Designing a minibinder against RecO

Our target was the bacterial DNA repair protein RecO.

Target sequence: MPIDQAEAIVLRTMNVGDQDKIAVFFSRDRGVLRGVAKGARKFGNRFGSSLEPMSVVRVFYYEKERRDLVTVSGCDLLESFFEIQAEPATAFLLTYFAELIEEFAPARAREEVLYRLLLSVLRCIKEGGDREFAGAYFEAWFLHANGLLPDLSGCRECRKPLASGWLAPRKDGAYCPTCAPLKKEEVPAETPAFLRWARKNPPPGVCAPPFAPADIAGIRRTLQAMIVYHMEREPRTLHVLKAK

Starting binder: MSEETRLKQFFDVMGDNKLIMRKNLGIMDDDEITELFLEIVKNFKGDIDDPYALKAFTLIELQKKIEEKRQ

This is the structural model for those sequences.
């Protein structure tokens, strides 16, 4: 049987029976791979910690005809993000990123952008970067990689620069208060500056982000409204958060 | 669905998050941990087969419990 390999990030695992797991990998160049890791529940199994969520791995696998799942033959740990997930808020954020990727991943051609994005944000957080800022950065680039991030710097109707504004009903632009056909989802004034900053800069590592926490929270609400609209459903992680 | 079935599905979904639970649950004794998991299973209103929803809910409840203990 031919053995394939891929560099990938583990998104999640699920126990199967008494001895096995299903692992979901986000590969750099082969999209989302789902595989059976036989014996992965056994003490001292050959996978060790490589199947922990957000591990960067080299996964070795083979496909069987008429099977939806690949068979994972081996998994080498390349980089660990295990320790940052000791904080539940960080683990929540990374679970949200995993859902966005697994459930809403774009066409194969955009996988490299999303792979590098996830890896960059993981490293940012590991280096002490701000969680909320990393969230906004990821959401902005996720929309961009999907071709869903419109120009939010000016009113779509009158073309004046926006101070603050309102998302278009189809989430494909913004309007000033005078021109807005609907005033439901706000676009905070700092949003264009944030998006320009994100385009030019890697995620903020140990440096303080140049945006106030309240501004980031507002920007995240705007970006999440766009994600929900374009993906045609609310991510389950966001739904649970709102229900609390 | 029985409480036992829901508990099994819970652990099937959560199975690989042992370190997160160990580090944060180290401030709780075994009885507190048992009560937390039973409360999570009882209070979770979503689809227990949806791993993202269940994990998200569990992490929120764990954070609440940690904050209570740090007070």
């Amino acid at each position: 049987m031919p053995i394939d390999q891929a560099e990938a990030i583990v998104l999640r695992t699920m126990n199967v029976g008494d001895q096995d797991k299903i692992a979901v990998f986000f590969s750099r160049d082969r999209g989302v791979l789902r595989g059976v890791a036989k014996g992965a529940r056994k003490f001292g199994n050959r996978f060790g910690s490589s199947l922990e969520p957000m591990s960067v791995v080299r996964v070795f696998y083979y496909e069987k005809e008429r099977r939806d799942l690949v068979t994972v033959s081996g998994c080498d740990l390349l980089e660990s993000f295990f320790e940052i997930q000791a904080e539940p808020a960080t683990a929540f954020l990374l679970t949200y990123f995993a859902e966005l990727i697994e459930e809403f991943a774009p066409a194969r051609a955009r996988e490299e952008v999303l792979y590098r994005l996830l890896l960059s944000v993981l490293r940012c957080i590991k280096e002490g970067g701000d969680r909320e800022f990393a969230g906004a950065y990821f959401e902005a680039w996720f929309l961009h990689a999907n071709g869903l991030l419109p120009d939010l710097s000016g009113c779509r109707e009158c073309r004046k620069p926006l101070a603050s504004g309102w998302l278009a009903p189809r989430k494909d632009g913004a309007y000033c208060p005078t021109c807005a056909p609907l005033k439901k989802e706000e676009v905070p004034a700092e949003t264009p500056a944030f998006l320009r900053w994100a385009r030019k800069n890697p995620p903020p590592g140990v440096c303080a982000p140049p945006f106030a926490p309240a501004d980031i929270a507002g920007i995240r609400r705007t970006l999440q409204a766009m994600i929900v609209y374009h993906m045609e459903r609310e991510p389950r992680t966001l739904h649970v958060l709102k229900a609390k | 669905m029985s409480e036992e079935t829901r508990l099994k599905q819970f652990f099937d979904v959560m199975g690989d998050n042992k370190l997160i639970m160990r580090k944060n649950l180290g401030i709780m004794d075994d009885d507190e941990i048992t009560e937390l998991f039973l409360e999570i299973v009882k209070n979770f209103k979503g689809d227990i087969d949806d791993p993202y929803a269940l994990k998200a809910f569990t992490l929120i409840e764990l954070q609440k419990k940690i904050e209570e203990k740090r007070q």

Nobody measured binding here; the structures and outcomes alike were computed.

The first candidate carried Gln9Asn and Asp12Ser, and it was predicted to bind more strongly than the starting design. Binder position 9 made no lasting contact either way. Ser12 still hydrogen-bonded to the backbone of target Asn15 but gave up the aspartate's packing there, and binder Asp16 lost its salt bridge to target Lys21. The contacts offered no clear reason for the gain. Both substitutions were kept.

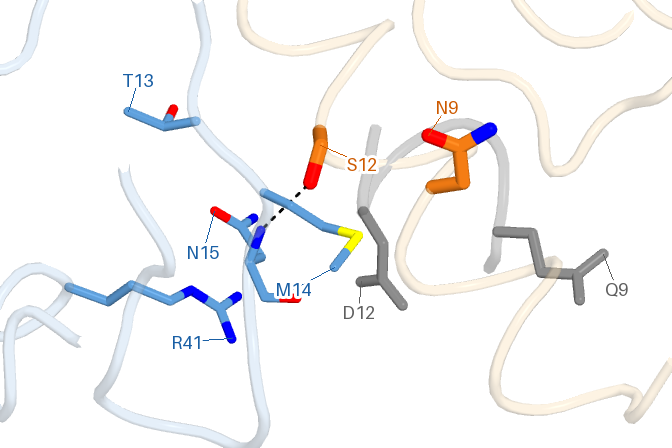
Asp12Ser and Gln9Asn, with old side chains in gray, new ones in orange, and target Thr13, Met14, Asn15 and Arg41 in blue. In every panel, a dashed line is a polar contact in that particular model; only those that persist from model to model count as bonds in the text.

With Gly15Ser and Asp16Asn swapped in, the design ended up a stronger predicted binder. Position 15 had no stable partner before or after, while Asn16 grazed target Gln85 and Ala91 as well as Pro53. Removing a negative charge or replacing a flexible glycine in a helix may have helped. Both went forward.

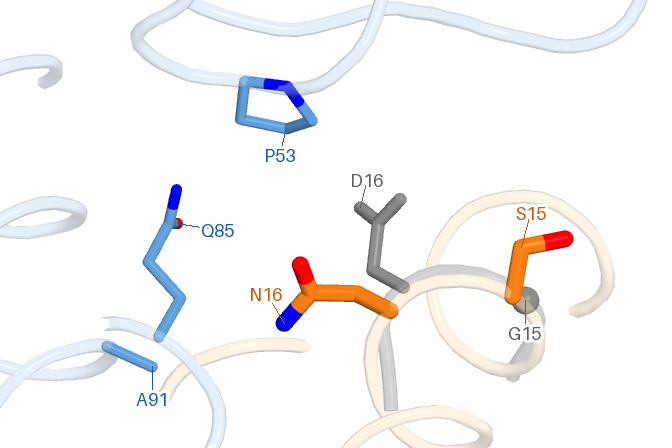
Asp16Asn and Gly15Ser, with target Pro53, Gln85 and Ala91.

For Leu19Gln with Asp50Ser, predicted binding was sharply down. Leu19 had rested against target Phe82 and Ala86; the polar glutamine lay against Phe82 and Glu52. Ser50 lost the aspartate's salt bridge to target Arg236, though it also removed a negative charge near target Glu99. Losing either the hydrophobic side chain or the ion pair could explain the drop, and the candidate was discarded.

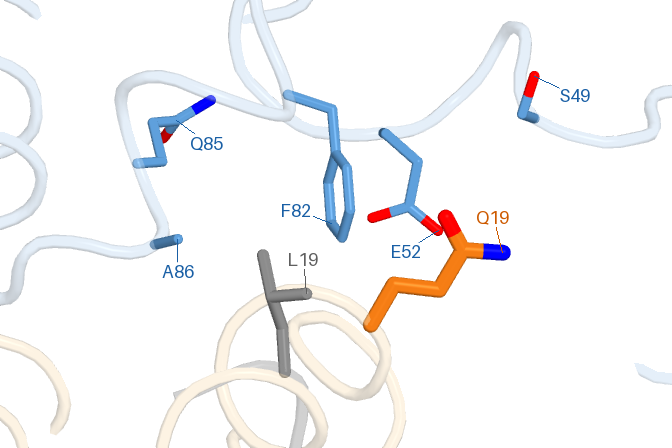
Leu19Gln, with target Glu52, Phe82, Gln85 and Ala86.

The Ile20Leu and Ile60Glu candidate was modelled as binding far less strongly than the best design so far. Ile20 had sat against target Ala86 and Pro88, whereas leucine only brushed Gln85 and Ala86. Ile60 had nestled among target Phe92, Val240, Leu241 and Lys244, which glutamate largely abandoned. A carboxylate probably suited that mostly greasy patch poorly, although both positions lost packing. Neither change stayed.

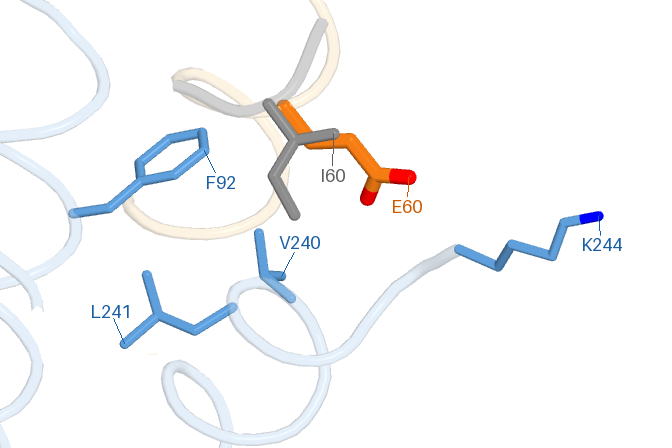
Ile60Glu, with target Phe92, Val240, Leu241 and Lys244.

Putting two aspartates back, through Ser12Asp and Asn16Asp, left a weaker predicted binder. Asp12 packed against target Met14 and Asn15 and hydrogen-bonded to the latter, where serine had by then made only glancing contact. Asp16, however, brought its charge close to target Glu52. That repulsion may have outweighed the added contacts, and Ser12 and Asn16 remained.

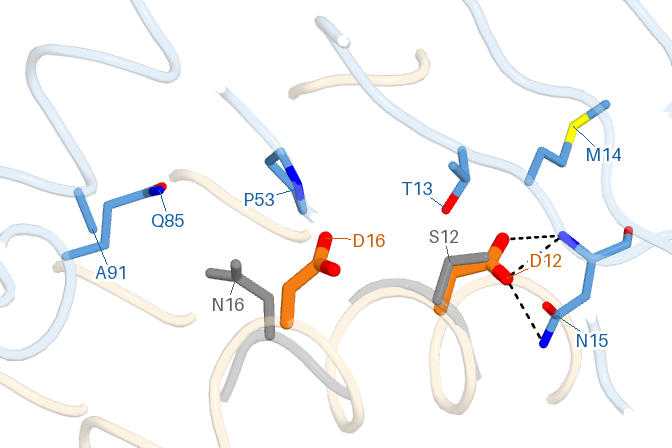
Ser12Asp and Asn16Asp, with target Met14, Asn15, Pro53 and Gln85.

For Asn17Leu with Lys55Ile, computed binding was up. Position 17 did not engage the target in either form, and isoleucine leaned on target Thr95 just as lysine had. Elsewhere, binder Asn9 gained a backbone hydrogen bond with target Asn15, and binder Asn16 settled against target Gln85. Leucine favors helices more than asparagine does, so the benefit may have been indirect. This became the best design so far.

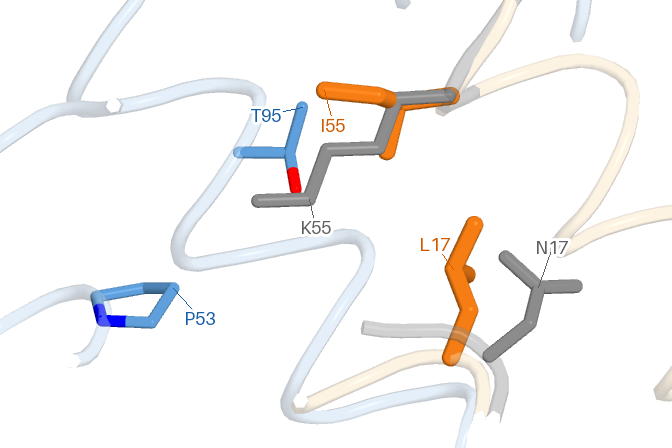
Lys55Ile and Asn17Leu, with target Pro53 and Thr95.

The candidate with Ala53Gly and Ile60Leu was expected to bind about as strongly as the best design so far. Glycine loosened the alanine's contact with target Arg236. Leu60 kept the isoleucine's partners, target Phe92 and Lys244, and added Val240 and Leu241. The effects may have been small or may have cancelled, and neither substitution was adopted.

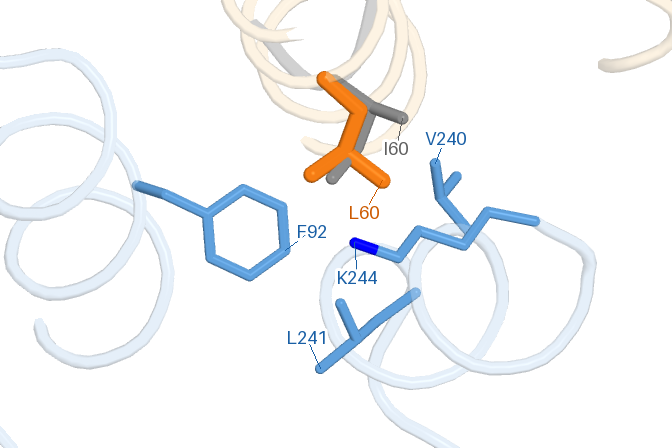
Ile60Leu, with target Phe92, Val240, Leu241 and Lys244.

Swapping in Ser15Val and Leu59Phe produced a much weaker binder in the prediction. Valine stayed against target Phe82 but, lacking a hydroxyl, lost the hydrogen bond that Ser15 now made to target Glu52. Phe59 met the same target residues as leucine, Ala91 and Phe92, so its larger ring may have crowded the site without finding a new partner. Both were dropped.

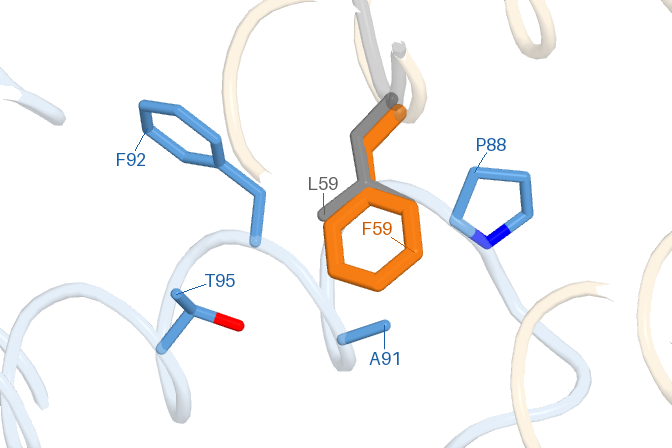
Leu59Phe, with target Pro88, Ala91, Phe92 and Thr95.

For Met28Glu with Ile60Leu, predicted binding was flat. Binder position 28 lay in a loop and had no regular contact with the target either way. Leu60 held on to target Phe92 and traded Lys244 for Val240 and Leu241, apparently an even exchange. The design stayed as it was.

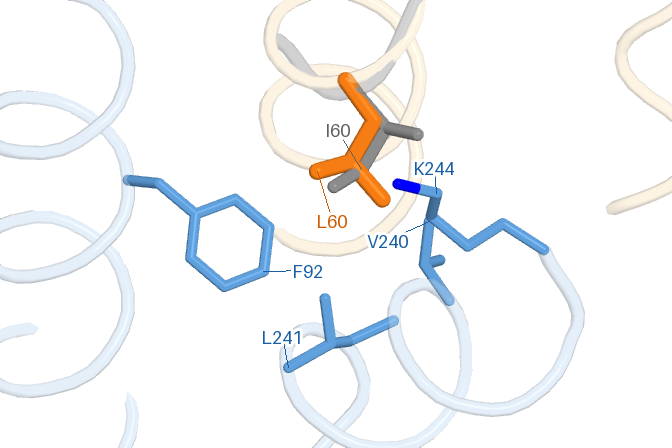
Ile60Leu, shown with target Phe92, Val240, Leu241 and Lys244.

The Asn16Gly and Ile60Ala candidate was predicted to bind less strongly than the best design so far. Glycine gave up the asparagine's hydrogen bond and packing with target Gln85. Alanine no longer reached target Phe92 or Lys244 and only skimmed Val240. Either shortened side chain could have been costly, and neither was kept.

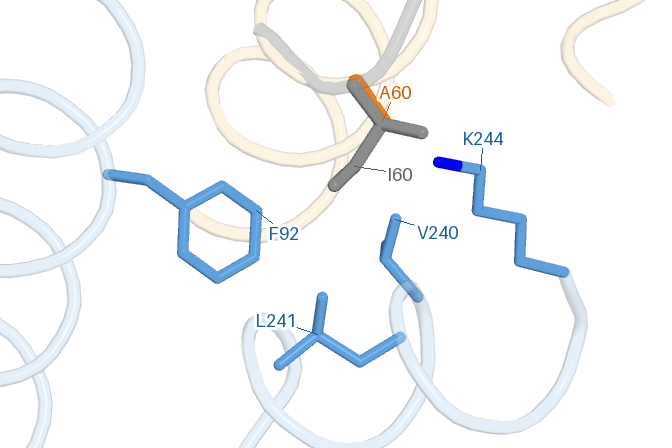
Ile60Ala, with target Phe92, Val240, Leu241 and Lys244.

With Leu19His and Tyr52Gln in place, the design ended up a far weaker predicted binder. Histidine preserved the leucine's contacts with target Phe82 and Ala86, though with a more polar ring. Tyr52 had stretched across target Arg12, Thr95, Ala98, Glu99, Glu102 and Glu103, hydrogen-bonding to Glu102 and the backbone of Ala98. Glutamine retained only Arg12 and turned to bond with target Arg236. Losing the tyrosine's network seemed the likelier cause, but it was not tested alone. The pair was rejected.

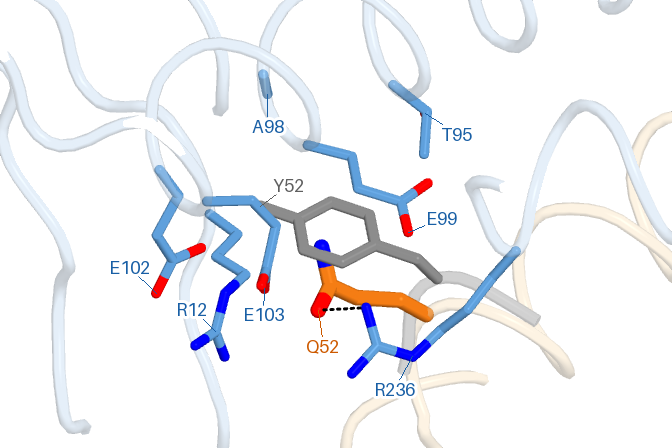
Tyr52Gln, with target Arg12, Thr95, Ala98, Glu99, Glu102 and Arg236.

For Ser12Met with Gln63Leu, modelled binding was down. Methionine lost the serine's hydrogen bond to target Asn15 and made only faint contact there and at Arg41. Leu63 lay against target Pro88, as glutamine had. The missing bond was a plausible explanation, and neither substitution went forward.

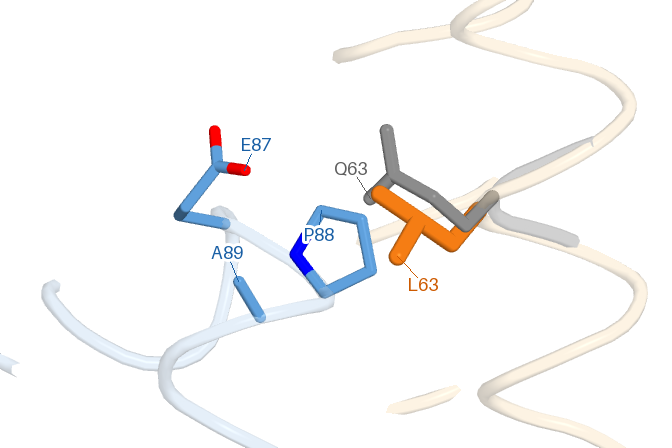
Gln63Leu, with target Glu87, Pro88 and Ala89.

The candidate carrying Ile55Lys and Ile60Leu was computed to bind about as well as the best design so far. Lysine took over the isoleucine's contact with target Thr95, and Leu60 again covered target Phe92, Val240 and Leu241. This suggested that the earlier gain owed more to Leu17 than to Ile55, although no candidate isolated either. Both isoleucines stayed.

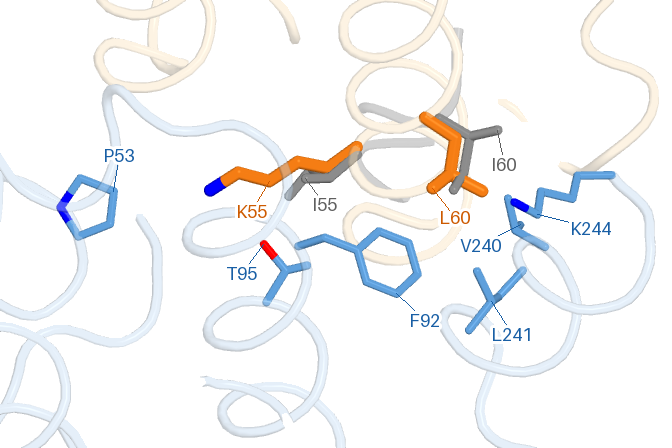
Ile60Leu and Ile55Lys, with target Phe92, Thr95, Val240 and Leu241.

Swapping in Ile60Leu and Arg70Lys left predicted binding much like that of the best design so far. Neither basic residue at position 70, near the binder's end, engaged the target. Leu60 added target Val240 and Leu241 to Phe92 and Lys244, again without evident benefit, so nothing was carried forward.

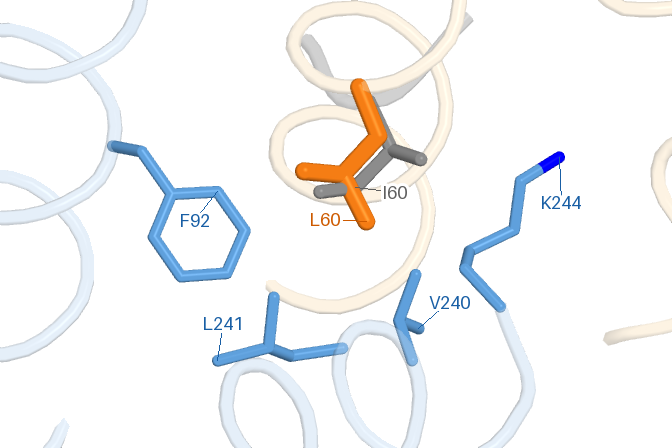
Ile60Leu, alongside target Phe92, Val240, Leu241 and Lys244.

For Asn9Asp with Leu59Phe, expected binding was down. In place of the asparagine's backbone hydrogen bond, Asp9 packed against and hydrogen-bonded to target Asn15 and formed a salt bridge with target Arg41. Phe59 merely kept the leucine's partners, target Ala91 and Phe92. Both candidates containing Phe59 had lost ground, which cast suspicion on its bulk without proving the case. This pair was set aside.

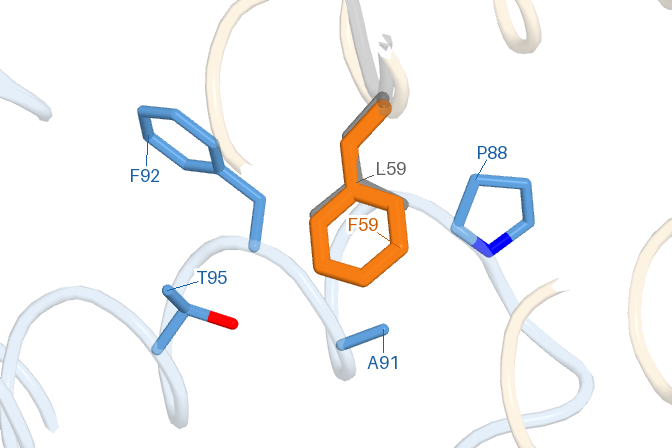
Leu59Phe, shown with target Pro88, Ala91, Phe92 and Thr95.

The best design overall was therefore the sixth candidate, combining Gln9Asn, Asp12Ser, Gly15Ser, Asp16Asn, Asn17Leu and Lys55Ile. It was predicted to bind far better than the start, with a confidently modelled interface.

Final binder: MSEETRLKNFFSVMSNLKLIMRKNLGIMDDDEITELFLEIVKNFKGDIDDPYALIAFTLIELQKKIEEKRQ

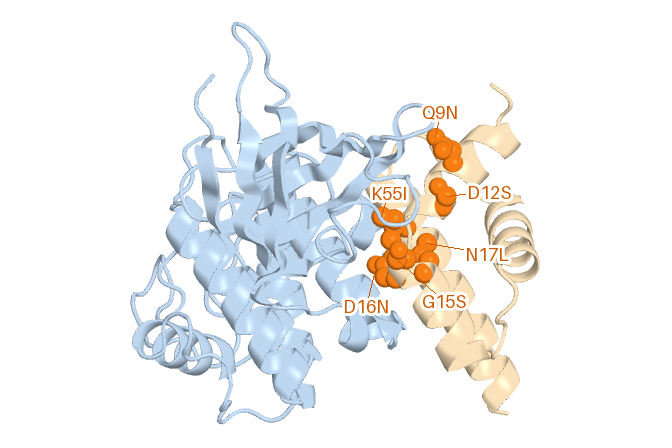
The final complex, with the target in pale blue, the binder in pale orange, and side chains that differ from the start as orange spheres.

So what did RecO want from a binder? The predictions favored a hydrophobic core, with binder Leu19 and Ile20 against target Phe82, Ala86 and Pro88, and binder Ala56, Leu59 and Ile60 around target Phe92. Position 60 accepted leucine about as well as isoleucine. Beside this core, they favored binder Tyr52, with its broad ring and hydrogen bonds to target Ala98 and Glu102, and binder Asp50 paired with target Arg236. At binder positions 12, 15 and 16, they preferred small, neutral, polar side chains that bonded to target Asn15, Glu52 and Gln85, respectively.

Because substitutions came in pairs, the things to avoid were inferences too: a negative charge at binder position 16, polar residues at 19, an aromatic ring at 59, an acidic or tiny residue at 60, and the loss of Asp50 or Tyr52.